# Mutating a minibinder against a cupin domain protein

The target was a cupin type-2 domain-containing protein from Gemmatimonadaceae.

Target sequence: MFVTPLVAGPDSGTDASIRRFRTRVRVRGDASGNAASVLEHALAPGCVAMPVHRHDACEVLHVLEGALWLWLDGAEQRLAAGSSVVIPPGARHTFWVDVDAPAPARVLAVVAPGGMERYYEDVAAHVPRDAGRGPDMDGVLAACARHGVEPDMMSLYDLIARHGLSLA

Starting binder sequence: MKKKKRKDRERKELVEKMQEIFEEAEEIIEELKKSKGDSEKSERLRKELKELGEEFEELMREYMKRNRR

Co-folded model of the target and the binder:
């Protein structure tokens, strides 16, 4: 099996955004021989990325711009631009941008092994683009099961309440 | 055929309940934003939201259990 060199420019990749939770797939898992997937997220002030969730893949976040708050197994930590964090396999996590932040945050997510982009694409297909319409819950839950992603809505709702956040 | 139809109906009922919880939670989240400065109302709303999260988790466990077959 060969993995050929790939150069992806800054505007390359495919969109897997869920409303205000912007996601662009920079490197797909199969392009790296399933070694990793590379995603870039952008979040608006007051927006939480995804439900608190866990998965077997290891995830490395690197903050490109702005500041990101990370919830990791119940601990909350502010990450300034330039910060990196390792989210071990199985750790429950999510991230958000403070409601009072002056600008959105951009973060790079490297997920190993690859394939997490398919989860994002599946979920995006089941969340209506129009504000005020709820997700296709059956489709979202099926995507979670298919990709081994376990959401934790109780922790998500606790975060939202404590920090005055919005769902994407 | 009968078994598949009943399983599909039961799955759809769980999904509908989870959808309703999600919608109710969104309303509470919006009320929380409006209640800034009213600590008693905010505390009540946070408790309600937490209870919705617990209920959602129970339904999701049942959903996953039924959909592993």
């Amino acid at each position: 099996m060969f993995v050929t060199p790939l150069v992806a420019g800054p505007d390359s990749g495919t969109d897997a955004s869920i409303r205000r939770f912007r996601t662009r797939v920079r490197v797909r898992g199969d392009a790296s021989g399933n070694a990793a997937s590379v995603l870039e997220h952008a979040l608006a002030p007051g927006c939480v990325a995804m439900p608190v969730h866990r998965h077997d893949a290891c995830e490395v976040l690197h903050v490109l711009e702005g500041a990101l708050w990370l919830w990791l197994d119940g601990a909350e930590q502010r990450l300034a631009a330039g910060s990196s964090v390792v989210i071990p396999p199985g750790a429950r996590h999510t991230f958000w941008v403070d409601v009072d932040a002056p600008a959105p945050a951009r973060v790079l997510a490297v997920v190993a092994p690859g394939g997490m982009e398919r989860y994002y694409e599946d979920v995006a297909a089941h969340v209506p683009r129009d504000a005020g319409r709820g997700p296709d819950m059956d489709g979202v839950l099926a995507a979670c099961a298919r990709h081994g992603v376990e959401p934790d809505m109780m922790s998500l709702y606790d975060l939202i309440a404590r920090h005055g956040l919005s769902l994407a | 055929m009968k078994k598949k139809k009943r399983k599909d109906r039961e799955r759809k009922e769980l999904v509908e309940k989870m959808q309703e919880i999600f919608e109710e939670a969104e309303e509470i989240i919006e009320e929380l934003k409006k209640s800034k400065g009213d600590s008693e109302k905010s505390e009540r709303l946070r408790k309600e939201l937490k209870e919705l999260g617990e209920e959602f988790e129970e339904l999701m466990r049942e959903y996953m259990k039924r959909n592993r077959r």

All structures and binding changes described here were computed, not measured at the bench.

## Trial 1: R11E and I29L

Carrying R11E and I29L, the binder was predicted to bind far worse than the starting design, which remained the incumbent, or best design so far. In the binder's first helix, R11 had formed a salt bridge with target D138, and I29 had packed against target I160 and L167. The variant could not be placed reliably. Charge reversal beside D138 was a plausible cause, but the reshaped side chain at 29 may also have contributed.

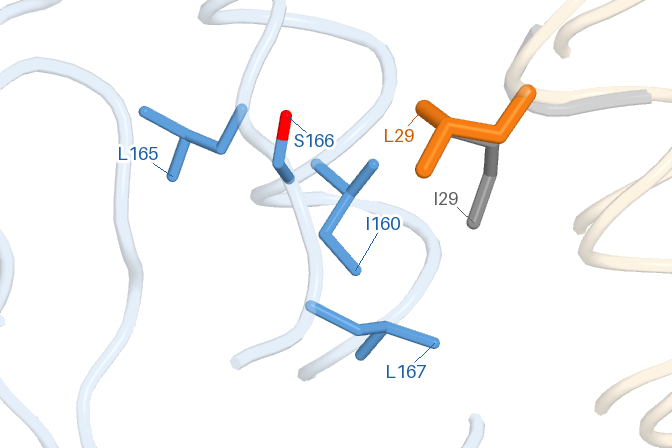
I29L near target I160 and L167, with the variant overlaid on the earlier pose, the old side chain gray, the new one orange and target residues blue. The close-ups each come from a single predicted structure, whose polar contacts are dashed; the discussion ignores those that don't recur across predictions.

## Trial 2: V15A

V15A left the modelled hold on the target tighter and was carried forward. The alanine, in the first helix, kept valine's contacts with target M137 and D138. Binder M18 gained packing on M137 and Q19 hydrogen-bonded to the target's G134 backbone, while M60 lost target P151. The smaller side chain may have let the helix settle more snugly.

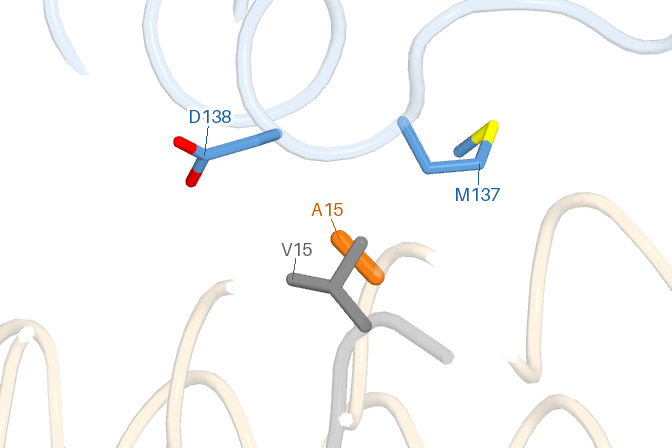
V15A beside target M137 and D138.

## Trial 3: Q19D

Incorporating Q19D was predicted to reduce affinity sharply, and the incumbent stood. Binder Q19 had rested on the target's loop at G134 and P135, hydrogen-bonding to the G134 backbone. With aspartate, no dependable binding geometry emerged. Its negative charge probably suited this site poorly, since target D136 lay nearby.

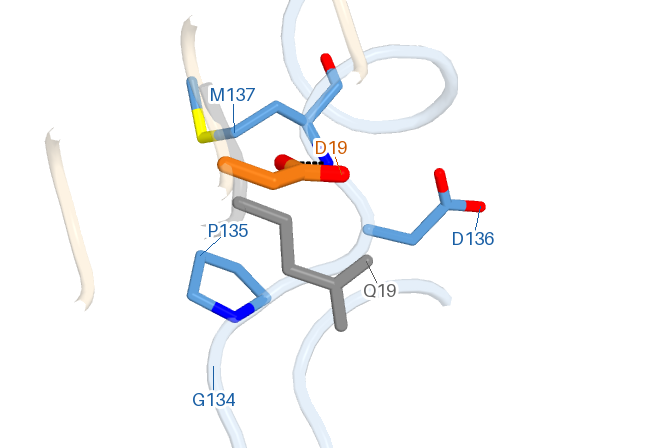
Q19D with target G134, P135, D136 and M137.

## Trial 4: M18F and E26T

M18F and E26T, compared with the incumbent, produced much looser predicted binding and were discarded. In the first helix, M18 had packed on target M137 and L141, and E26 on target L167. The variant's position on the target was uncertain. A rigid ring may have fitted badly where flexible methionine had lain, but this trial could not separate the mutations.

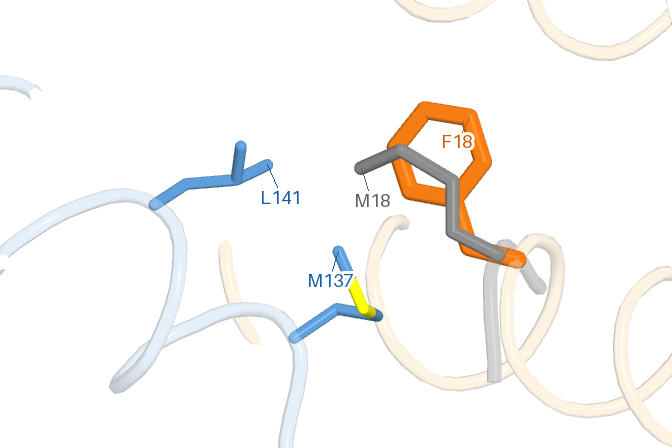
M18F near target M137 and L141, with the variant overlaid on the earlier pose.

## Trial 5: K33H and K50I

Carrying K33H and K50I, the binder was predicted to bind better, and it became the incumbent. K33, in the first helix, had hydrogen-bonded to target S166; histidine packed on S166 and bonded to the G164 backbone instead. K50, in the second helix, had made no lasting contact, whereas isoleucine packed against target M154, D158 and A161. Neighbouring binder L49 also reached I160 and A161, although some first-helix packing was lost. Added nonpolar contact with this target helix offered a reasonable explanation, but neither mutation was tested alone.

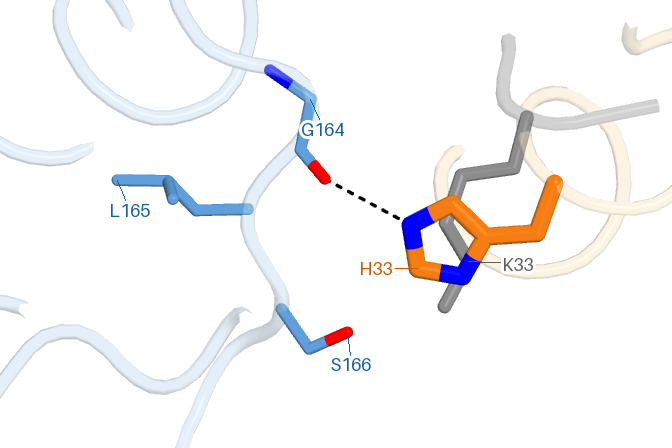
K33H with target G164, L165 and S166.

## Trial 6: K36I and Y63N

K36I and Y63N left the computed hold far looser, so neither was kept. K36, in the binder's loop, had only grazed target D100, and isoleucine found no stable partner. Y63, in the second helix, had hydrogen-bonded to target D138 and packed on D138 and L141; the shorter asparagine retained only L141. Binder I50 also lost target M154 and A161. Tyrosine had more contact to lose, making it the likelier, though unproven, source of the decline.

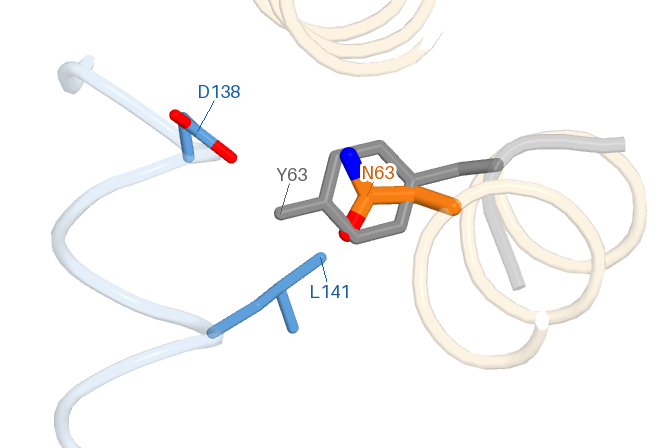
Y63N beside target D138 and L141.

## Trial 7: M18Q and E26K

Incorporating M18Q and E26K was expected to reduce affinity greatly, and the pair was dropped. In the incumbent, M18 lay against target M137, while E26 formed a salt bridge with target R19 and touched A131. The variant had no trustworthy pose. Either a polar amide against methionine or a positive charge facing arginine could have been responsible.

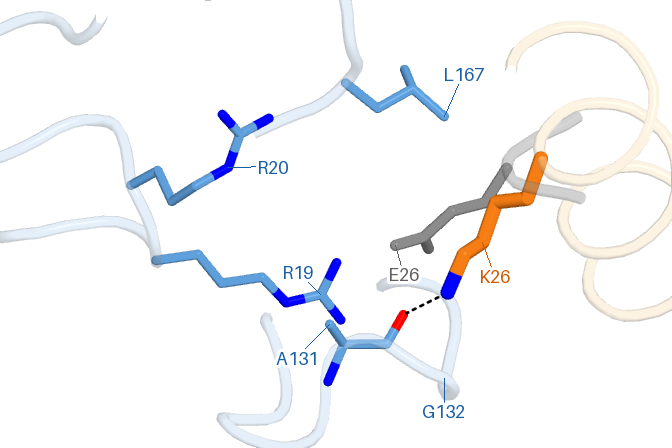
E26K with target R19, R20, A131 and L167.

## Trial 8: E26T and R46K

E26T and R46K produced predicted binding roughly equivalent to the incumbent's and were not adopted. Threonine exchanged the salt bridge to target R19 for packing on L167. In the second helix, lysine kept arginine's packing on target A161 but lost its hydrogen bond to that residue's backbone. Binder F22 also shed some packing. Neither polar interaction appeared essential, and the tolerance of E26T here cast suspicion on M18F in trial 4, although the backgrounds differed.

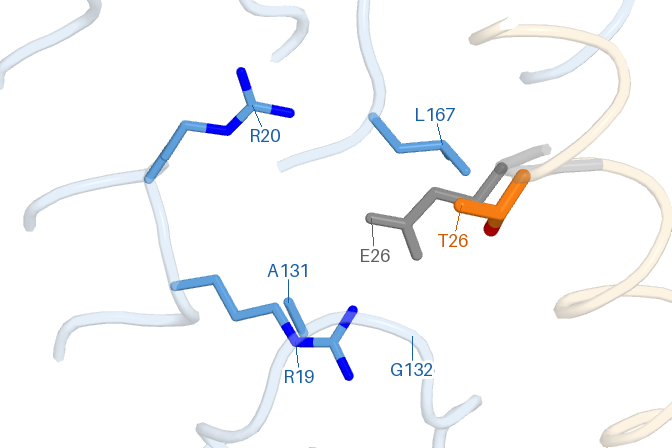
E26T with target R19, A131 and L167.

## Trial 9: I29Y and R46F

Carrying I29Y and R46F, the binder was predicted to bind far worse, and the incumbent was retained. I29 had fitted against target I160 and L167, and R46 had engaged A161. No convincing complex was obtained. The aromatic rings may have crowded this end of the interface, and R46F also removed a positive charge, but the effects could not be distinguished.

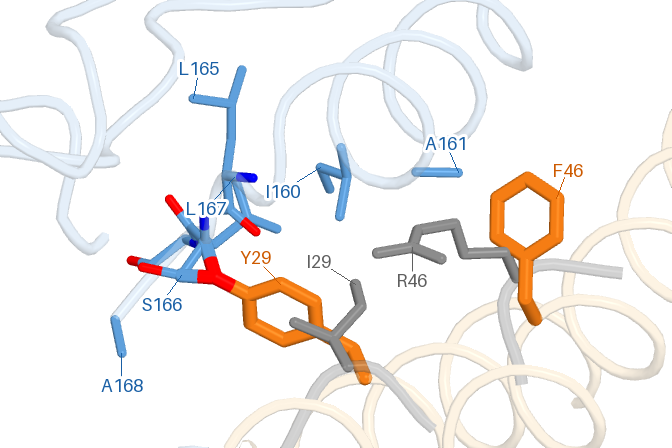
I29Y and R46F near target I160, A161 and L167.

## Trial 10: R11M and Q19D

R11M and Q19D left the modelled hold much looser and were rejected. Methionine lost the salt bridge to target D138 and made no consistent contact of its own. Aspartate traded target G134 and P135 for packing and a backbone hydrogen bond at M137, but sat close to the similarly charged D136. That supported repulsion as an explanation for trial 3. Because Q19D had already been damaging alone, the cost of R11M remained unknown.

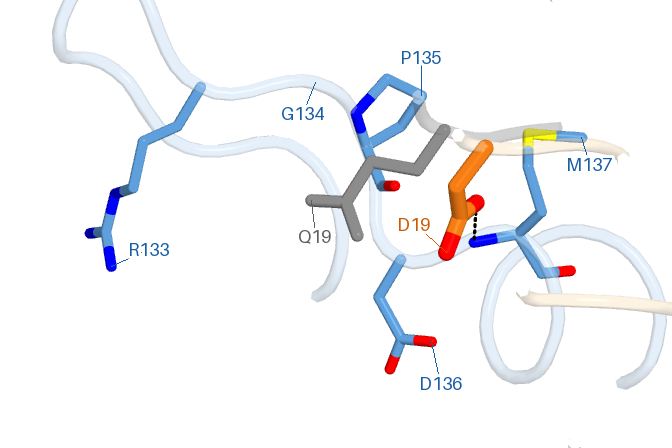
Q19D with target G134, P135, D136 and M137.

## Trial 11: K36N and L49F

Incorporating K36N and L49F was not expected to alter affinity appreciably, and the incumbent stayed. Asparagine gave up the binder loop's faint contact with target D100. Phenylalanine, in the second helix, covered target Y157, I160 and A161 just as leucine had, while binder A25 and R46 lost packing on Y157 and A161, respectively. This patch seemed to accept a larger hydrophobic side chain without rewarding it.

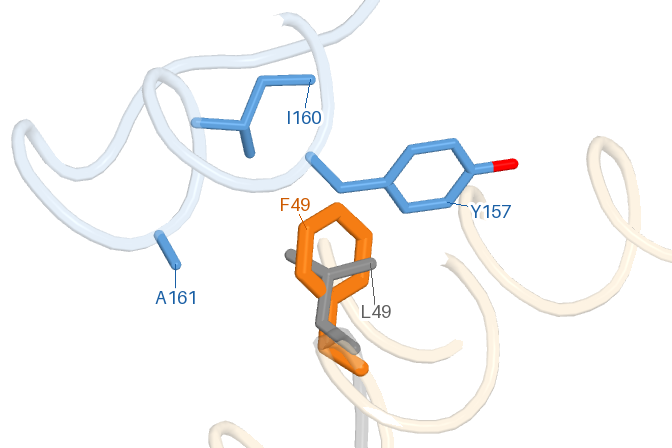
L49F against target Y157, I160 and A161.

## Trial 12: M60K

M60K produced essentially equivalent predicted binding and was not carried forward. Methionine, in the second helix, had packed on target L141 and M153. Lysine kept L141, lost M153 and hydrogen-bonded to the P151 backbone. Its long hydrocarbon stem apparently stood in for part of the methionine, and the new bond may have offset the lost packing.

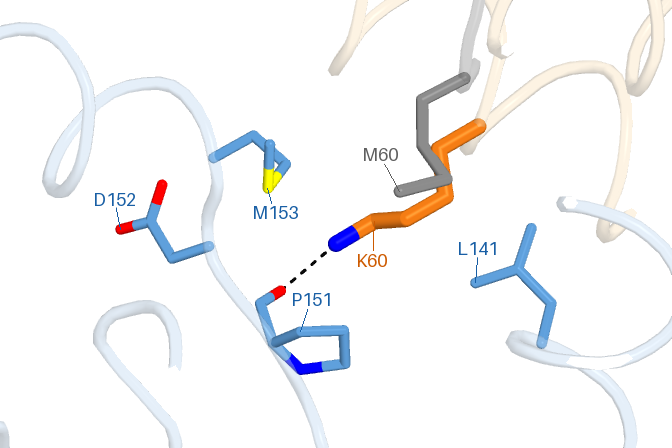
M60K with target L141, P151 and M153.

## Trial 13: L49D and Y63H

Carrying L49D and Y63H, the binder was predicted to bind far worse, and both were set aside. L49 had covered target Y157, I160 and A161, and Y63 had engaged D138 and L141. The variant could not be positioned with confidence. A carboxylate would be costly to bury against that hydrophobic patch, and histidine may have fallen short of D138; either could explain the result.

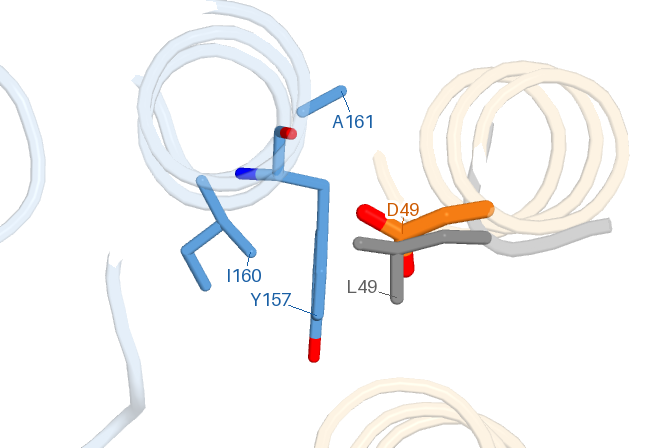
L49D with target Y157, I160 and A161.

## Trial 14: R46M

R46M left the computed hold looser, and arginine was retained. Methionine lost the hydrogen bond to the target's A161 backbone and scarcely reached that residue, while binder E54 lost target M154. Since lysine had been tolerated in trial 8 without the hydrogen bond, positive charge may have mattered more than the bond itself, although no salt bridge was seen.

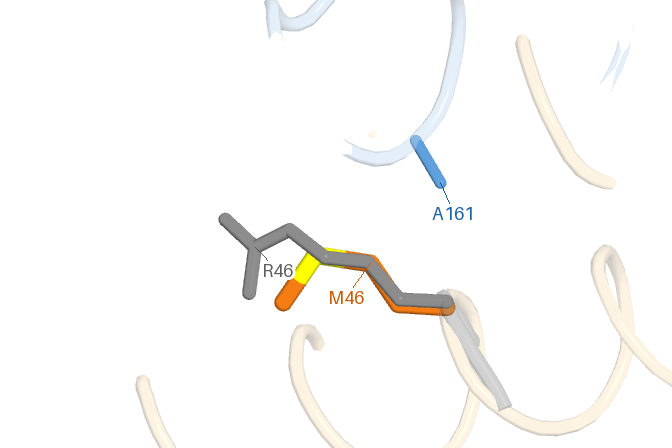
R46M beside target A161.

## Trial 15: Q19G and L49I

Incorporating Q19G and L49I was predicted to boost affinity, and this variant became the incumbent. Glycine lost the hydrogen bond to target G134 and only brushed G134, P135 and M137. Isoleucine kept leucine's partners, target Y157, I160 and A161, and binder I21 replaced A25 against Y157. The contacts did not clearly explain the gain, though glycine may have made room for the target's loop without bringing a charge near D136.

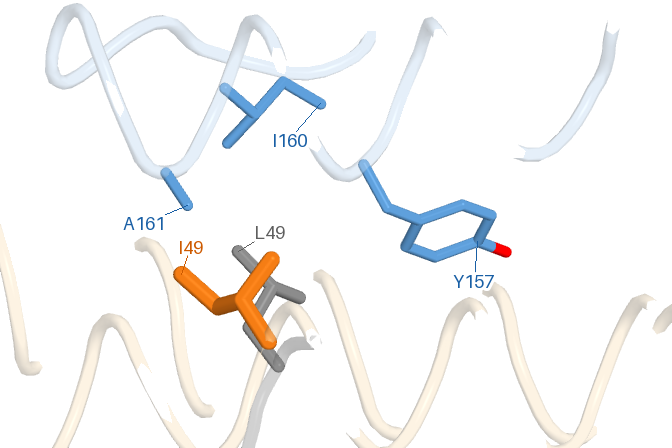
L49I against target Y157, I160 and A161.

## Trial 16: I49L

The reversion I49L produced predicted binding about equivalent to the incumbent's, so isoleucine stayed. Leucine packed on the same target residues, Y157, I160 and A161, while binder H33 lost its packing on S166. The two isomers appeared interchangeable here, which pointed to Q19G as the main source of the preceding gain.

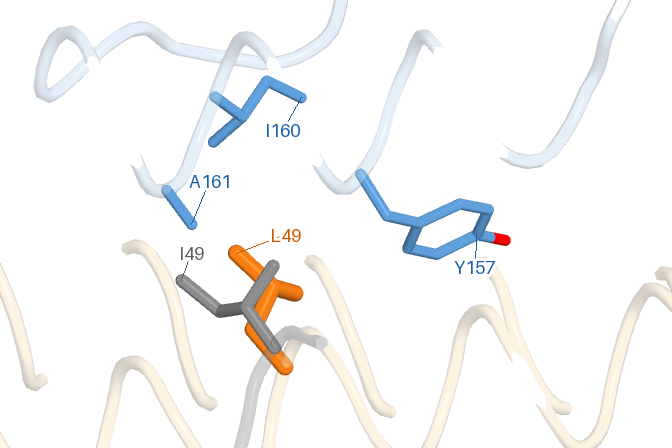
I49L against target Y157, I160 and A161.

## Trial 17: M18A and I49L

Carrying M18A and I49L, the binder was predicted to bind worse, and the incumbent was unchanged. Alanine only skimmed target M137 and L141, whereas methionine had packed on M137. Leucine now retained only target Y157, and binder M60 lost M153. Because I49L alone had made little difference, the missing bulk at position 18 was the probable cause.

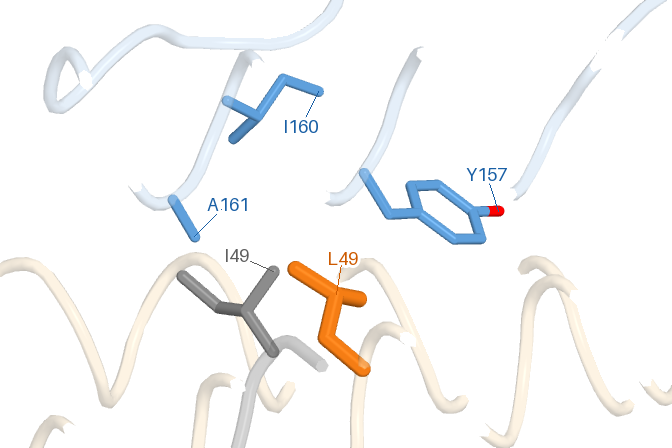
I49L with target Y157, I160 and A161.

## The best design

The best design came from trial 15 and carried V15A, Q19G, K33H, L49I and K50I. Its interface was modelled with confidence, and it was predicted to bind far better than the starting design.

Final binder sequence: MKKKKRKDRERKELAEKMGEIFEEAEEIIEELHKSKGDSEKSERLRKEIIELGEEFEELMREYMKRNRR

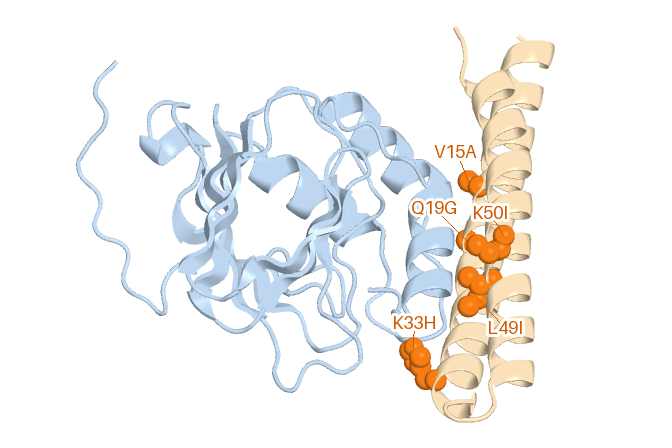
The whole final complex, with the target pale blue, the binder pale orange and side chains that differ from the start as orange spheres.

## What the target wants from a binder

The predictions favored hydrophobic coverage of the target's helices. Binder M18, F22, F56 and M60 covered the surface around target M137, L141 and M153, while I21, I29, I49 and I50 covered that around M154, Y157, I160, A161 and L167. F22 and F56 made extensive contacts but were never mutated. Methionine fared best at 18, whereas 60 also accepted lysine. Position 49 accepted leucine, isoleucine or phenylalanine. Small residues were favored near target G134 to D138, with alanine at 15 and glycine at 19.

Around this core, the favored design kept R11 and Y63 against target D138, H33 at the G164 backbone and R46 beside A161, where lysine also seemed adequate. H33 and I50 were supported only as a pair.

The predictions argued most directly against aspartate at 19 and methionine at 46, and probably against alanine at 18. Evidence from paired mutations also counselled caution over like charges facing target D138 or R19, aspartate at 49, aromatic rings at 18, 29 or 46, and shorter side chains at 63.